Researcher: How does an antibody grip a small helical protein whose surface mixes lysines and arginines with exposed hydrophobic side chains? The target is the phosphate starvation-inducible protein PsiF from Sphingomonadales, possibly just one domain of it.

Target sequence: MMMGVTGTAIAAPDPGKKACAKEARVLCPAEMKALSRKRVEACMIKNIEKTSPTCKAAMLRIKAEREDAGKT

Starting antibody Fv, heavy and light variable domains: VH: QVQLQQSGTELKKPGASVKISCKATGYSFTDYYIEWIKQRPGHGLEWIGEIDPSSGSTNYNENFKGKATFTANTSSNTVYMQLSSLTSEDSAVYYCARDGGWSPPVYWGQGTLVTVSA VL: DIVMTQSQKFMSTSVGDRVSVTCKASQNIDNMLAWYQEKPGQSPKTLIYSATNRFSGVPDRFTGSASGTDFTLTITNVQSEDLAEYFCQQDKSYPPTFGGGTKLEIK

Modeller: It has to accommodate those charges while covering the greasy surface between them. All structures and binding effects here are computed, not measured. Numbering runs sequentially along each chain, not by an antibody scheme. Antibody residues are marked heavy or light, and all others are the target's.

Researcher: The first trial is heavy Gly101→Leu, in CDR-H3. The glycine makes a backbone-to-backbone hydrogen bond with target Leu35. What happens?

Modeller: It underperforms the starting design in silico. No reliable binding pose emerges, which suggests that this part of the loop needs glycine's flexibility or lacks room for a side chain.

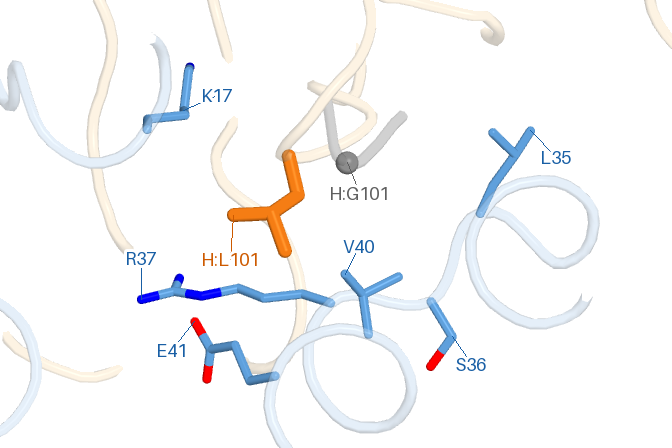
Heavy Gly101→Leu near target Leu35, Ser36 and Arg37, with the old side chain gray, the new one orange and target residues blue. Dashes in these pictures mark polar contacts in a single prediction; some don't hold up in repeat predictions, and the text doesn't count them.

Researcher: What about heavy Ser55→Phe with heavy Trp102→Ser? The serine has no steady contact, while the tryptophan lies against a target patch including Cys20, Ala21, Ala24, Met32 and Val40.

Modeller: Predicted binding is weaker, and the antibody's placement becomes uncertain. Serine probably cannot cover that hydrophobic patch, though the phenylalanine may share the blame.

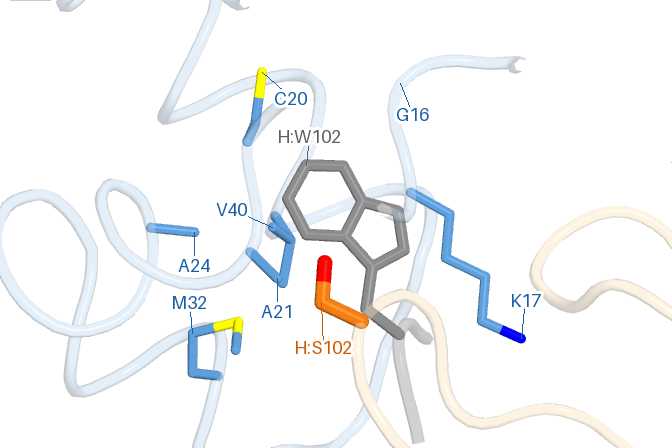
Heavy Trp102→Ser beside target Cys20, Ala21, Met32 and Val40.

Researcher: Take heavy Gly100→Leu and heavy Gly101→Trp together. The first glycine grazes Leu35, and the second has that backbone bond.

Modeller: The pair is less likely to bind, by the model, and gives no dependable pose. Again, bulk may crowd the loop where it approaches the target.

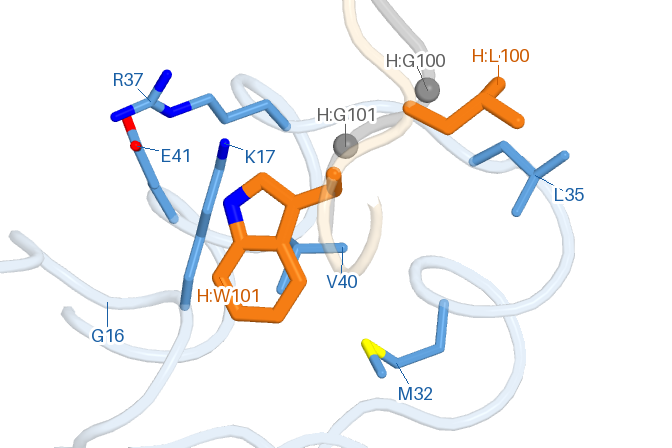
Heavy Gly100→Leu and Gly101→Trp near target Lys17, Leu35 and Arg37.

Researcher: And light Asn31→Ser with light Lys92→Glu? The asparagine has no lasting contact, and the lysine, in CDR-L3, sits near target Lys18.

Modeller: This outperforms the starting design in silico and becomes the incumbent, the design that further mutations build on. Light Glu92 rests against Lys18 and forms a salt bridge, while light Ser31 stays unengaged. Turning repulsion into attraction is the likely reason, although the mutations aren't separated.

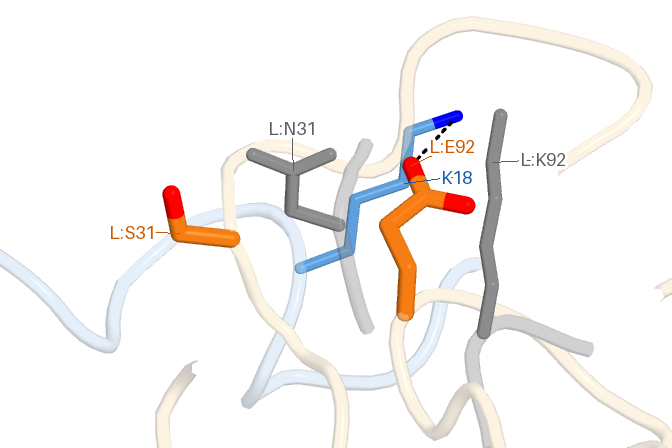
Light Lys92→Glu and Asn31→Ser, with target Lys18.

Researcher: Next is heavy Tyr33→Asn alone. This CDR-H1 ring leans on target Arg37 and Lys38.

Modeller: Predicted binding is much stronger, so the mutation is kept. Heavy Asn33 hydrogen-bonds to Arg37, and the pose shifts. Heavy Asp31 gains a salt bridge with Lys38 and a backbone bond to Arg37, while heavy Glu50 loses its bridge to Arg37 and two hydrogen bonds go elsewhere. The smaller polar side chain seems to permit a better overall fit.

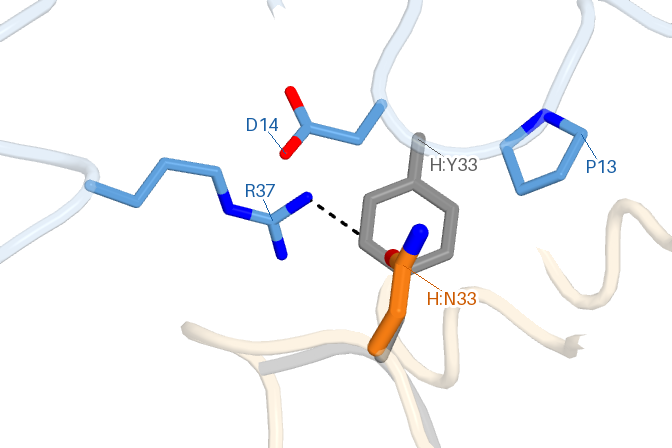
Heavy Tyr33→Asn near target Pro13, Asp14 and Arg37, with the old binder laid onto the new pose.

Researcher: Suppose heavy Asn33→Tyr comes with heavy Gly100→Trp. The asparagine bonds to Arg37, and the glycine brushes Leu35 and Ser36.

Modeller: That is expected to reduce affinity greatly, and no convincing pose remains. It undoes a helpful mutation and probably crowds CDR-H3 as well.

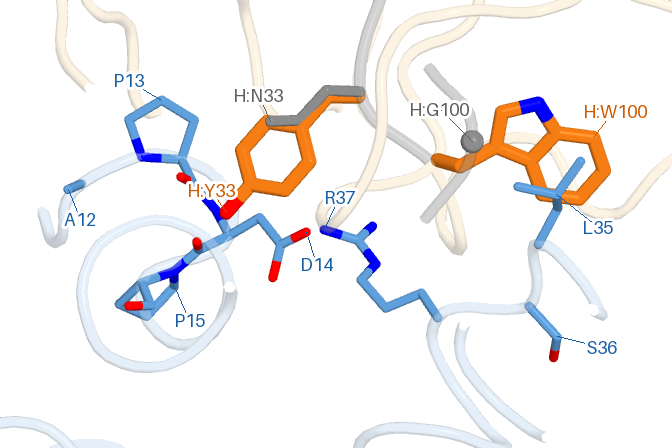
Heavy Gly100→Trp and Asn33→Tyr near target Leu35, Ser36 and Arg37, with the variant laid onto the earlier pose.

Researcher: How about heavy Trp102→Leu with light Asn53→Trp? The tryptophan now bonds to Asp14 and reaches Met44 and Met59 too. The asparagine just skims Lys33.

Modeller: Predicted binding is about the same, and the incumbent stays. Heavy Leu102 covers less of the patch but keeps Cys20, Ala21, Met32 and Val40. Light Trp53 lies on Met32 and Lys33, and heavy Asp52 gains a bridge to Arg66. Leucine's hydrophobicity may suffice, or those additions may offset a loss.

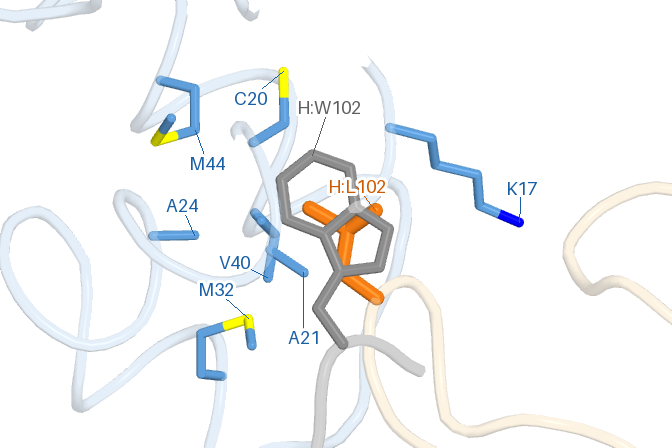
Heavy Trp102→Leu among target Cys20, Ala21, Met32 and Val40.

Researcher: Consider heavy Ile51→Gln, heavy Asp52→Trp and light Ser31→Glu. The isoleucine grazes Pro13 and the serine grazes Arg25. The CDR-H2 aspartate touches Pro13, bonds to the Asp14 backbone and pairs with Arg37.

Modeller: The trio underperforms in silico. Light Glu31 gains a salt bridge with Arg25, but heavy Trp52 only rests on Pro15, heavy Gln51 has no steady partner, and heavy Asn33 lets go of Arg37. Dismantling the polar network around Arg37 probably outweighs the new bridge.

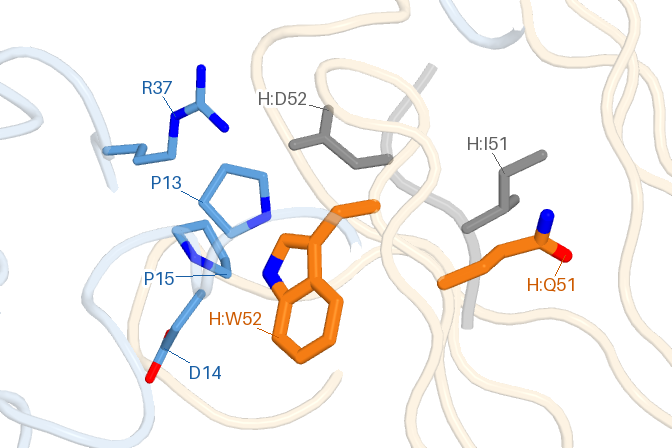
Heavy Asp52→Trp and Ile51→Gln near target Pro13, Asp14, Pro15 and Arg37.

Researcher: What of heavy Gly101→Trp with heavy Trp102→Tyr? The glycine lies lightly against Asp14, Lys17 and Leu35 through Arg37, and the tryptophan covers the hydrophobic patch.

Modeller: By the model, this is far less likely to bind, with no trustworthy pose. Every replacement of heavy Gly101 so far has that result, so it says little about tyrosine next door.

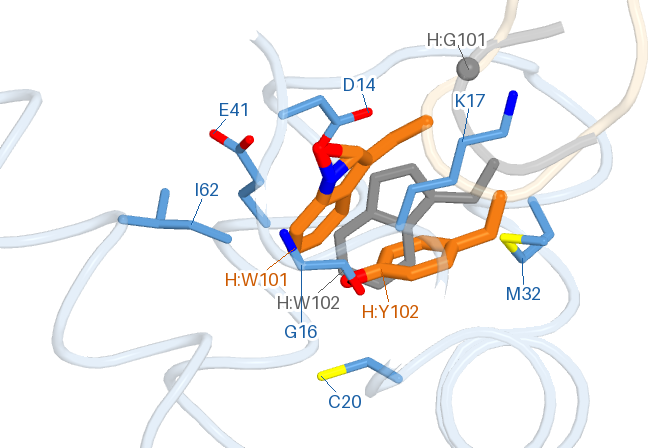
Heavy Trp102→Tyr and Gly101→Trp near target Asp14, Lys17, Cys20 and Met32.

Researcher: Now heavy Asn33→Asp, heavy Val106→Leu and light Ser31→Asn. The old residues respectively bond to Arg37, rest on Leu35 and brush Arg25.

Modeller: Expected affinity is essentially unchanged, so none is kept. Heavy Asp33 bridges to both Lys17 and Arg37, and the other two keep their partners. But the pose shifts, and heavy Asp52 loses Pro13 and the Asp14 backbone while gaining Arg66. The gains and losses appear to cancel.

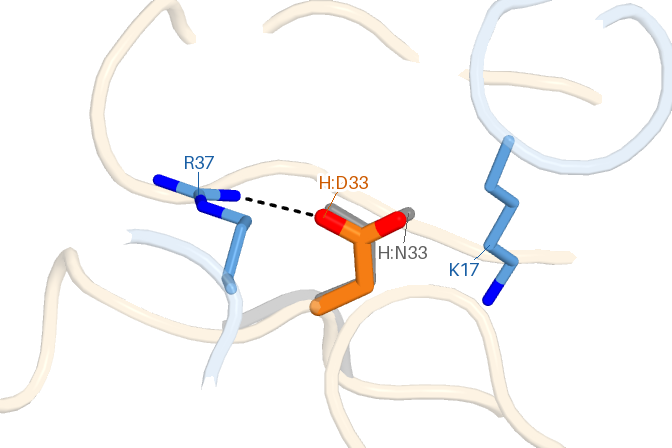
Heavy Asn33→Asp with target Lys17 and Arg37, with the old binder laid onto the new pose.

Researcher: Another trial combines heavy Asp31→Tyr, Tyr32→Trp and Asp52→Leu. The aspartates pair with Lys38 and Arg37 respectively, and the tyrosine bonds to the Leu35 backbone and touches Ser36.

Modeller: Predicted binding is far weaker, and the model finds no credible arrangement. Removing two acids facing basic residues is a plausible cause, though the larger ring could contribute.

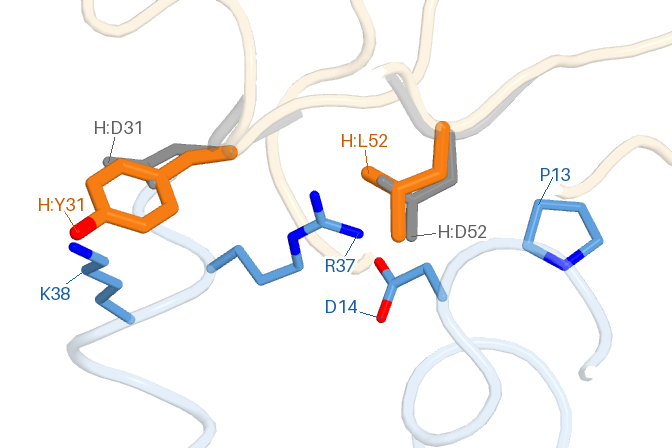
Heavy Asp31→Tyr and Asp52→Leu near target Asp14, Arg37 and Lys38, with the variant laid onto the earlier pose.

Researcher: Then heavy Ile51→Leu, light Tyr49→Gly and light Ser50→Gln? The framework tyrosine lies on Lys33 and Leu35 and bonds to the Lys33 backbone. The isoleucine and serine only skim Pro13 and Arg25.

Modeller: These are expected to reduce affinity. Light Gln50 settles against Arg25 and Met32, but light Gly49 and heavy Leu51 hold nothing steadily, and heavy Asp31 loses Lys38. Uncovering Leu35 and losing that salt bridge may both matter.

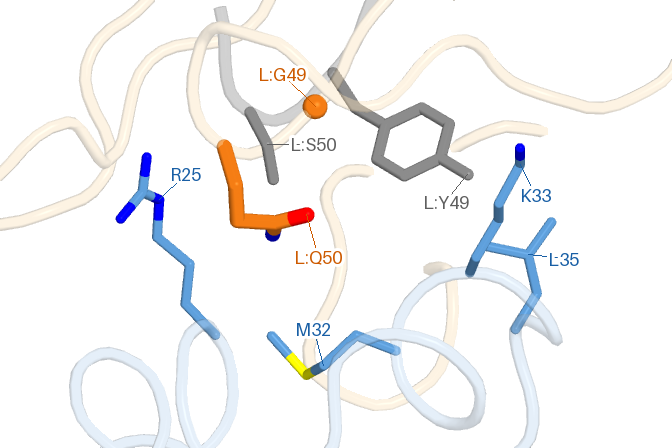
Light Ser50→Gln and Tyr49→Gly near target Arg25, Met32, Lys33 and Leu35.

Researcher: What follows from heavy Ser103→Gln, light Asp91→Glu and light Pro96→Asn? The serine lightly touches Lys17, Met32 and Leu35, and the other two currently lack steady contacts.

Modeller: The set outperforms the incumbent in silico and replaces it. Heavy Gln103 bonds to the Met32 backbone and lies against Met32 and Leu35. Neither new light residue engages steadily, though light Glu92 adds a backbone bond to Lys18 and light Tyr49 loses its contacts. Glutamine's longer reach may explain the gain, but no trial isolates it.

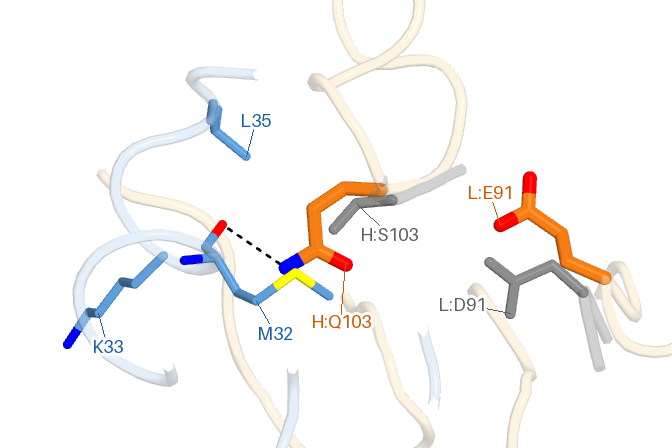
Heavy Ser103→Gln and light Asp91→Glu, with target Met32, Lys33 and Leu35.

Researcher: How do heavy Tyr32→Trp, Ser57→Tyr and Asp99→Ile fare? The tyrosine holds Leu35 and Ser36, the serine touches Pro13, and the aspartate pairs with Lys17 while sitting near the like-charged Asp14.

Modeller: They underperform by a wide margin in silico, leaving the pose unresolved. Any relief of repulsion is presumably outweighed by the lost Lys17 bridge or the added bulk.

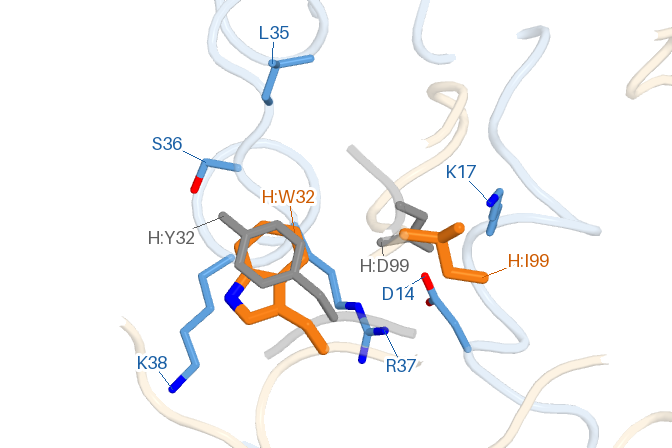
Heavy Tyr32→Trp and Asp99→Ile near target Asp14, Lys17, Leu35 and Ser36, with the variant laid onto the earlier pose.

Researcher: And heavy Ser28→Thr, Ser55→Asn and Pro105→Ile? None of these positions touches the target consistently.

Modeller: Together they are expected to enhance affinity, and they are kept. The new residues make no steady contacts either. Elsewhere, heavy Tyr32, heavy Trp102 and light Ser31 gain packing while a few other contacts go. The contacts don't explain this result.

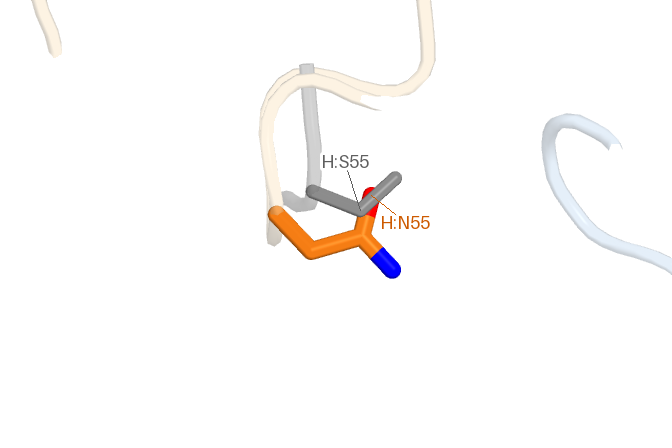
Heavy Ser55→Asn, with no target residue close enough to be drawn.

Researcher: Which design comes out best overall?

Modeller: That one, with a confidently modelled interface and far stronger predicted binding than the start. It carries heavy Thr28, Asn33, Asn55, Gln103 and Ile105, and light Ser31, Glu91, Glu92 and Asn96.

Final sequences: VH: QVQLQQSGTELKKPGASVKISCKATGYTFTDYNIEWIKQRPGHGLEWIGEIDPSNGSTNYNENFKGKATFTANTSSNTVYMQLSSLTSEDSAVYYCARDGGWQPIVYWGQGTLVTVSA VL: DIVMTQSQKFMSTSVGDRVSVTCKASQNIDSMLAWYQEKPGQSPKTLIYSATNRFSGVPDRFTGSASGTDFTLTITNVQSEDLAEYFCQQEESYPNTFGGGTKLEIK

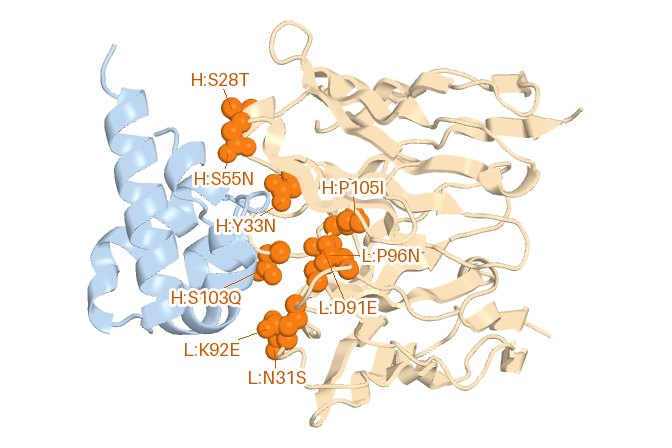
The final complex, with the target pale blue, the binder pale orange and side chains that differ from the start as orange spheres.

Researcher: So what does this target want from a binder?

Modeller: The predictions favor a hydrophobic anchor ringed by acidic and polar groups. Heavy Trp102 covers the patch around Cys20, Met32 and Val40, though leucine is tolerated alongside another mutation. Heavy Tyr32, Gln103 and Val106 and light Tyr49 surround Leu35. In the final pose, heavy Asp52 pairs with Arg37, light Asp30 with Lys22, and heavy Glu35, heavy Asp99 and light Glu91 with Lys17.

They also favor a small polar residue at heavy 33, the clearest single gain, and glutamate over lysine at light 92. Yet heavy Asn33 ends up against Pro13, and the light Glu92 bridge is absent from the final pose, so individual contacts deserve caution. They disfavor bulk at heavy Gly101 and probably Gly100, a tiny polar anchor, and trading the interface aspartates for hydrophobic side chains.